The binder covers a helical surface of its target, a GYD domain superfamily protein from the PVC group. Leucines make the middle of this surface oily, while lysines and glutamates put charges around its rim. The binder is a nanobody, numbered here straight along its chain, like the target.

Target: MSSFLMLGKYSSESIKEMNPHRTDKAIGLIRELDGEVHSIYALLGEYDLAMLVDLSDNEKAMKASLGLSLLTGISFKTLPAVNVDDFDKIIGEM

Starting nanobody: DVQLVESGGGLVQPGGSLRLSCAASESDSDYVFTAWYRQGPGEQRELVAVILRNGITNYADSVKGRFTISRDNAKNMVYLLMSNLRPEDTAVYYCNRDFEPPWGQGTQVTVSS

At the start, the binder's F33, L47, V50 and F99 gather around the target's L70. Its CDR2 loop lies along target K25, L29, E32 and L71, and its acidic CDR3 residues meet target K63. All structures here are predicted, and each mutation's effect is inferred from those predictions, with nothing measured. Mutations always refer to the binder, and each trial is compared with the working design, the best so far.

## Positions 33, 52 and 58

What happens with F33->L / L52->Q / N58->Y? The nanobody is predicted to bind more weakly. Beforehand, F33 rests on target G67 and L70, L52 on L29 and L71, and N58 hydrogen-bonds to the backbone of L70 and L71. The variant has no reliable placement, so its new contacts are unknown and no single mutation can be blamed.

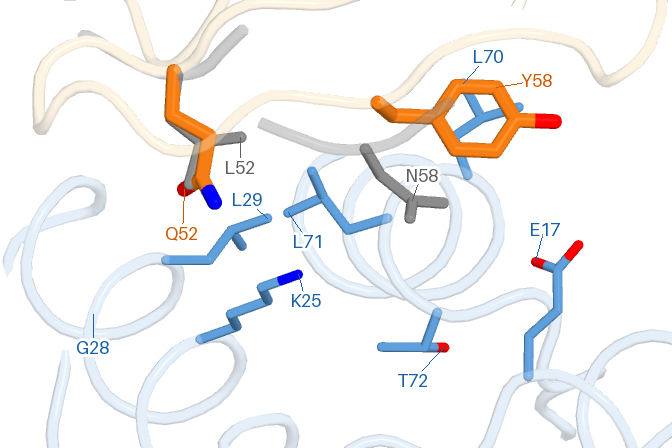
N58->Y and L52->Q near target K25, L29, L70 and L71, with old side chains gray, new ones orange and target residues blue. Only one of the repeated predictions is pictured each time, with dashes for its possible hydrogen bonds; some don't hold up in repeat predictions, and the text doesn't count them.

## Positions 33 and 54

How does F33->Y / N54->L fare? It is predicted to destabilize the complex, and the binder's position becomes uncertain. Tyrosine adds a hydroxyl to a ring that lay against target G67 and L70, while leucine replaces a polar group beside target E32. Either could be a chemical mismatch.

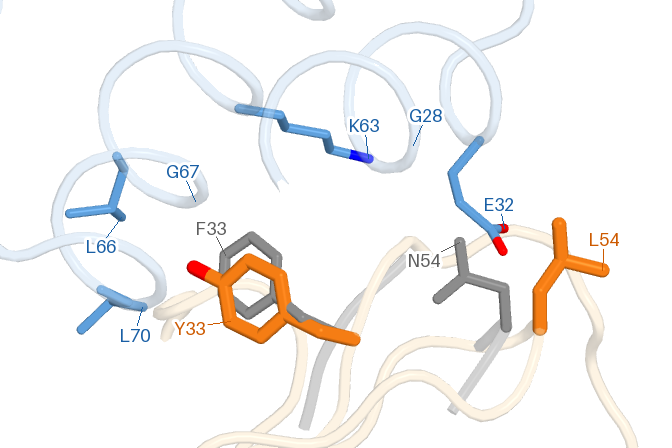
F33->Y and N54->L with target E32, G67 and L70.

## Positions 54 and 98

What comes of N54->S / D98->E? This variant is predicted to bind more tightly and becomes the working design. Where N54 only leaned on target E32, serine forms hydrogen bonds to it, including through the backbone, and the binder's V32 now touches E32 too. E98 keeps aspartate's salt bridge to target K63. The new hydrogen bonds are a plausible cause, though the longer acid may contribute.

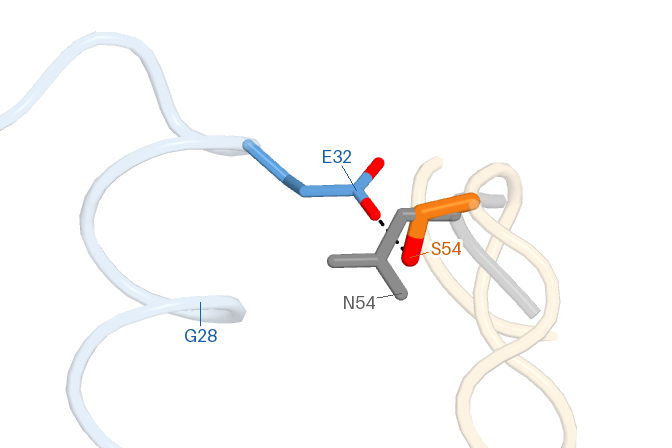
N54->S beside target G28 and E32.

## Positions 50, 54 and 99

And V50->M / S54->L / F99->Y? Much weaker binding is predicted, with no dependable pose. Leucine lacks the hydroxyl that S54 offers target E32. Methionine may crowd the spot where V50 meets target L70 and L71, and tyrosine adds polarity next to L66 and L70. Their separate effects are unknown.

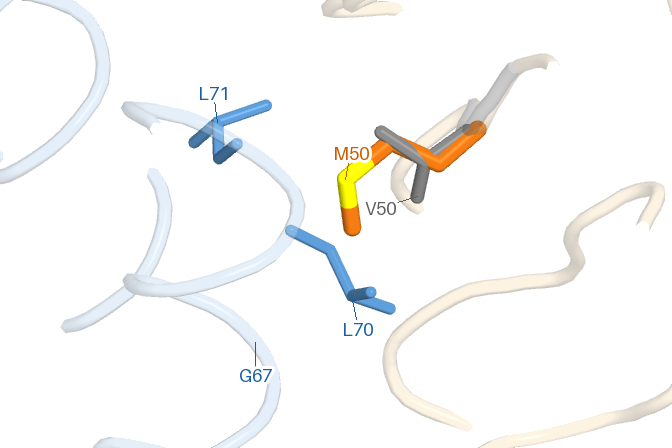
V50->M, laid onto the earlier design's pose, with target G67, L70 and L71.

## Position 57

What does T57->N do by itself? It is predicted to stabilize the complex, and it joins the working design. Both residues make a backbone hydrogen bond to target K25. Elsewhere, the binder's R53 gains a backbone hydrogen bond to target E32, while its E100 loses a salt bridge to K63. The gain belongs to this mutation, but the contacts do not clearly explain it.

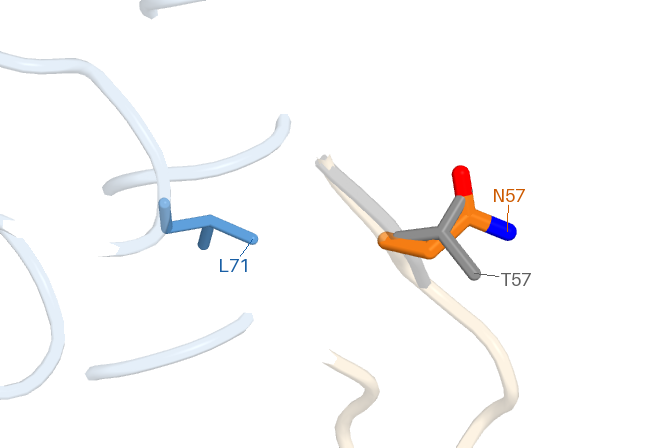
T57->N with target L71.

## Positions 35 and 58

What is the effect of A35->L / N58->T? The design is predicted to bind far more weakly. Leucine, like alanine, only grazes target L70. Threonine still packs against L71 but loses N58's hydrogen bonds to the target backbone, perhaps because it is too short. The binder's F33 also shifts off L70 toward L29 and K63, suggesting a disturbed core.

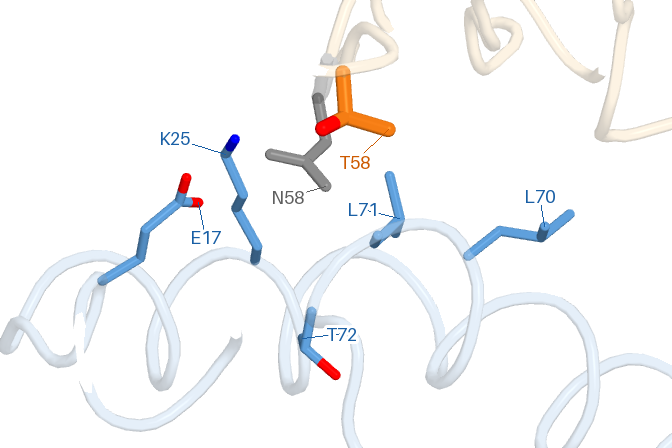
N58->T near target K25, L70, L71 and T72.

## Positions 53 and 54

Where does R53->Q / S54->N lead? It leads to weaker predicted binding. R53's hydrogen bonds with target E32 vanish, and glutamine hardly reaches that residue. N54 still hydrogen-bonds to E32 but lacks serine's backbone bond, and the binder's L52 loses touch with E32. The loop's hold on this glutamate seems to loosen.

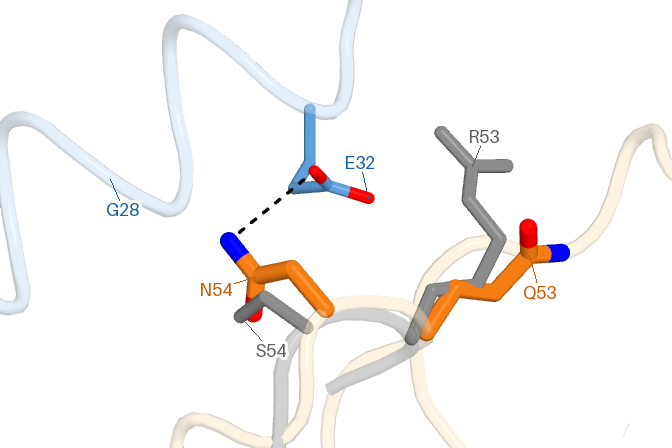
S54->N and R53->Q beside target G28 and E32.

## Positions 32 and 98

How does the complex respond to V32->S / E98->I? It is predicted to be strongly destabilized. Valine packed against target E32 and L33, whereas serine only brushes E32. Isoleucine cannot form the salt bridge to K63 and lies against L70 instead. Meanwhile the binder's F33, V50 and N58 each lose a contact with L70, so the new oily contact seems a poor trade.

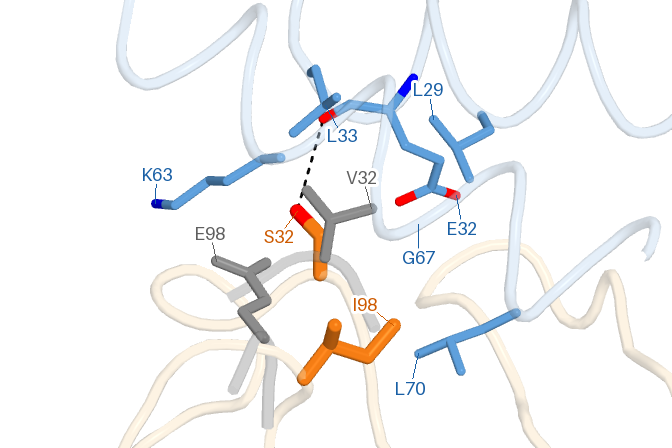
V32->S and E98->I with target E32, L33, K63 and L70.

## Positions 33 and 50

What follows from F33->M / V50->A? Predicted binding is much weaker. Methionine keeps the ring's contacts with target G67 and L70, exchanging L66 for L71. Alanine makes no lasting contact where valine touched L70 and L71. Both mutations remove hydrophobic bulk, which probably leaves the center less snugly filled.

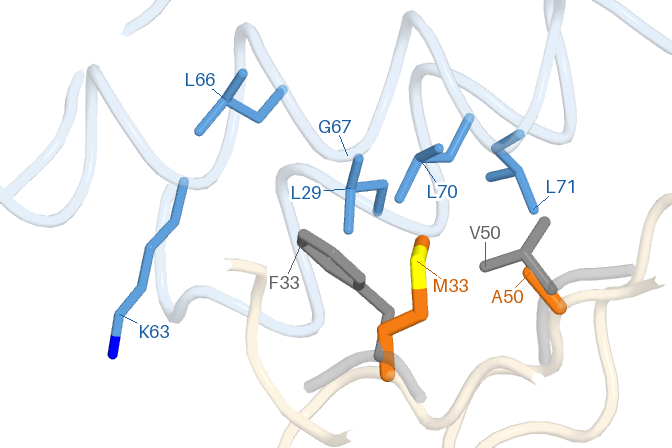
F33->M and V50->A among target L66, G67, L70 and L71.

## Positions 35 and 99

What about A35->M / F99->Y? The pair is predicted to destabilize the complex. Methionine reaches target L70, which alanine scarcely did, but tyrosine gives up F99's contact with L70 and keeps only L66. The binder's V50 also loses L71, although I56 gains G28. The added bulk may be displacing useful packing.

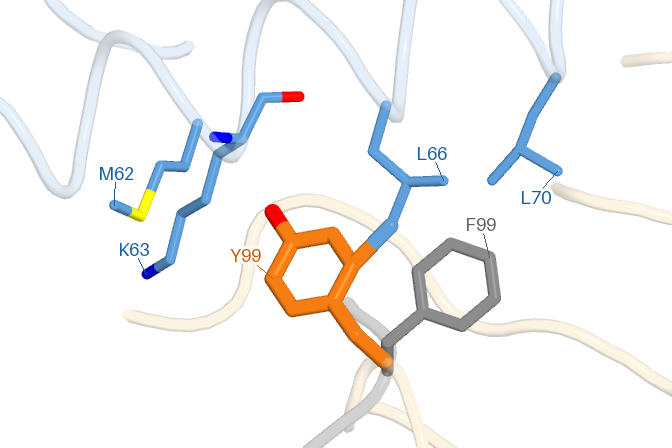
F99->Y near target K63, L66 and L70.

## Positions 57 and 98

How does N57->S / E98->D compare? It is predicted to bind much more weakly. Yet serine keeps the backbone hydrogen bond to target K25, and aspartate keeps the salt bridge to K63. Only the binder's V32 loses a contact, with target E32, which hardly explains so large a drop. The result fits a preference for N57, E98 or both.

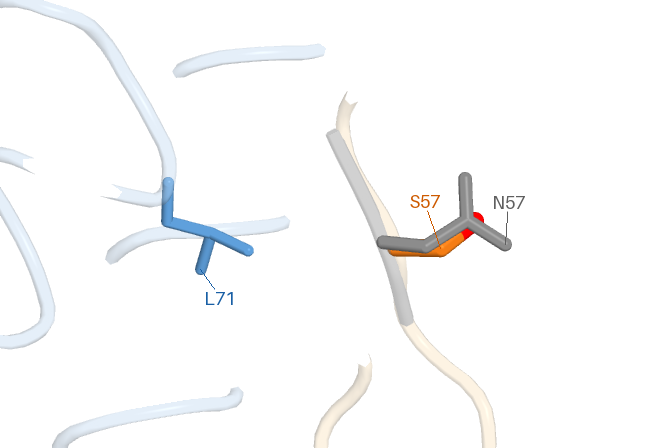
N57->S with target L71.

## Positions 28, 99 and 101

What results from D28->N / F99->G / P101->D? Tighter binding is predicted, and all three mutations enter the working design. Positions 28 and 101 have no steady target contact before or after. Glycine gives up F99's packing against target L66 and L70, while the binder's E100 regains its salt bridge to K63. A more flexible CDR3 may place that acid better, but no mutation is tested alone.

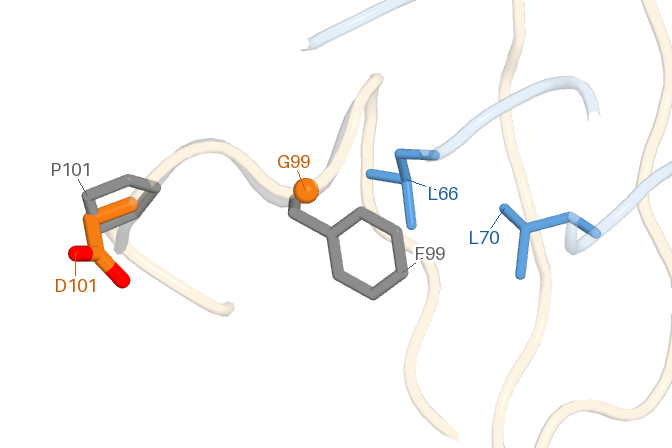
F99->G and P101->D with target L66 and L70.

## Positions 54 and 58

What does S54->D / N58->W bring? The prediction is a greatly destabilized complex with no trustworthy pose. Aspartate would put a negative charge beside target E32, where serine made hydrogen bonds. Tryptophan would put a large ring where N58 bonded to the backbone of L70 and L71. Repulsion and crowding are both plausible.

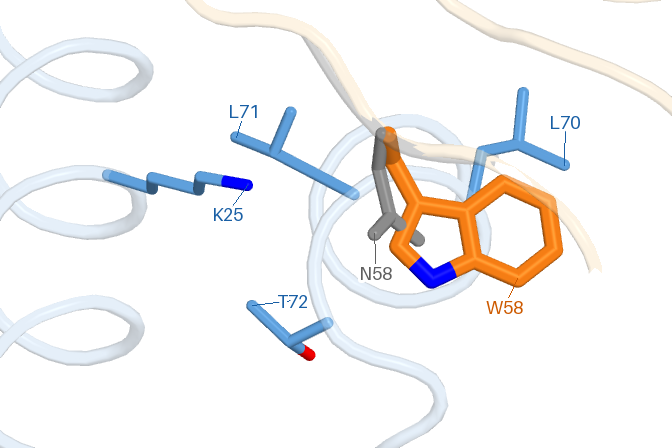
N58->W, laid onto the earlier design's pose, with target K25, L70, L71 and T72.

## Position 32

What happens with V32->F alone? The nanobody is predicted to bind far more weakly. Phenylalanine keeps valine's contacts with target E32 and L33 and adds L29. However, the binder's N58 loses its hydrogen bond to the L70 backbone, and E100 loses its salt bridge to K63. The larger ring probably nudges the binder out of register, costing polar contacts elsewhere.

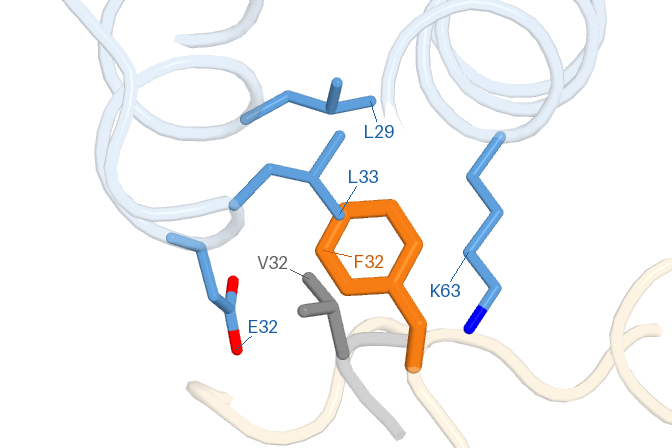
V32->F among target L29, E32, L33 and K63.

## Positions 33, 52 and 54

And F33->L / L52->N / S54->D? Much weaker binding is expected, and the variant cannot be placed with confidence. It replaces the ring spanning target K63, L66, G67 and L70, puts a polar group where L52 met L29, and brings an acid next to E32. Any of these could contribute.

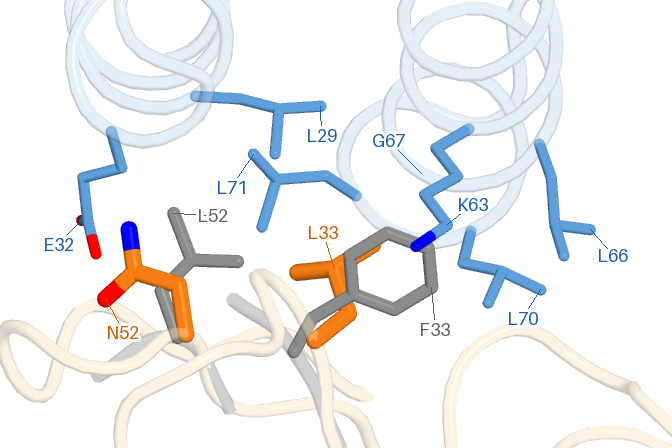
F33->L and L52->N, laid onto the earlier design's pose, with target L29, E32, G67 and L70.

## Positions 52, 56 and 100

How does L52->V / I56->K / E100->I turn out? It is predicted to bind more weakly. Valine keeps target L29 and trades E32 for L71, while lysine loses I56's contact with L71 and sits against the like-charged K25. Isoleucine removes E100's possible repulsion from target E59, but also its salt bridge to K63. The binder's R53 gains a salt bridge to E32 as S54 loses its hydrogen bonds there. The losses apparently outweigh the gains.

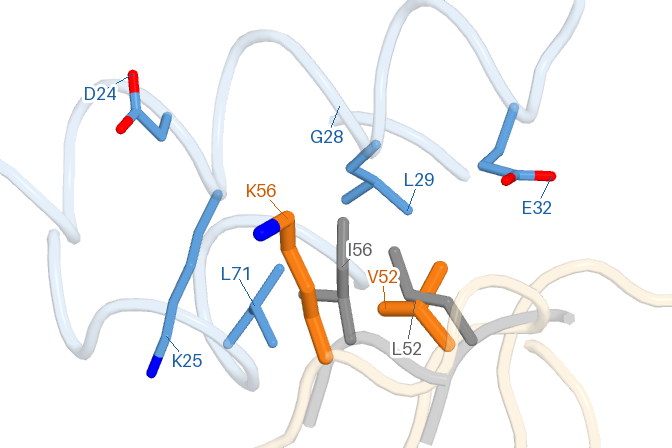
L52->V and I56->K near target K25, L29, E32 and L71.

## What the target wants

The best design carries D28->N / N54->S / T57->N / D98->E / F99->G / P101->D. It is predicted to bind far more tightly than the start, with moderate confidence in the modelled interface.

Final nanobody: DVQLVESGGGLVQPGGSLRLSCAASESNSDYVFTAWYRQGPGEQRELVAVILRSGINNYADSVKGRFTISRDNAKNMVYLLMSNLRPEDTAVYYCNREGEDPWGQGTQVTVSS

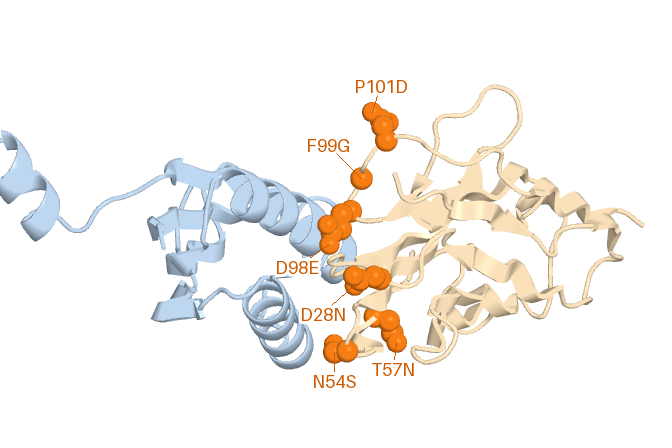
The whole final complex, target pale blue and binder pale orange, with side chains that differ from the start as orange spheres.

The predictions favor a closely fitted hydrophobic center, with the binder's F33, L47 and V50 around target L70, and its V32, L52 and I56 against target L33, L29 and L71 respectively. At the rim, they favor a small hydrogen-bonding serine at 54 for target E32, asparagine at 58 for the backbone of L70 and L71, and glutamates at 98 and 100 for K63. Asparagine is preferred to threonine at 57, and position 99 can do without its ring.

They disfavor phenylalanine at 32, even though it touches more of the target. On the less certain evidence of combined mutations, they also disfavor replacing F33, V50 or N58, enlarging A35, putting leucine or an acid at 54, and making 52 or 56 polar.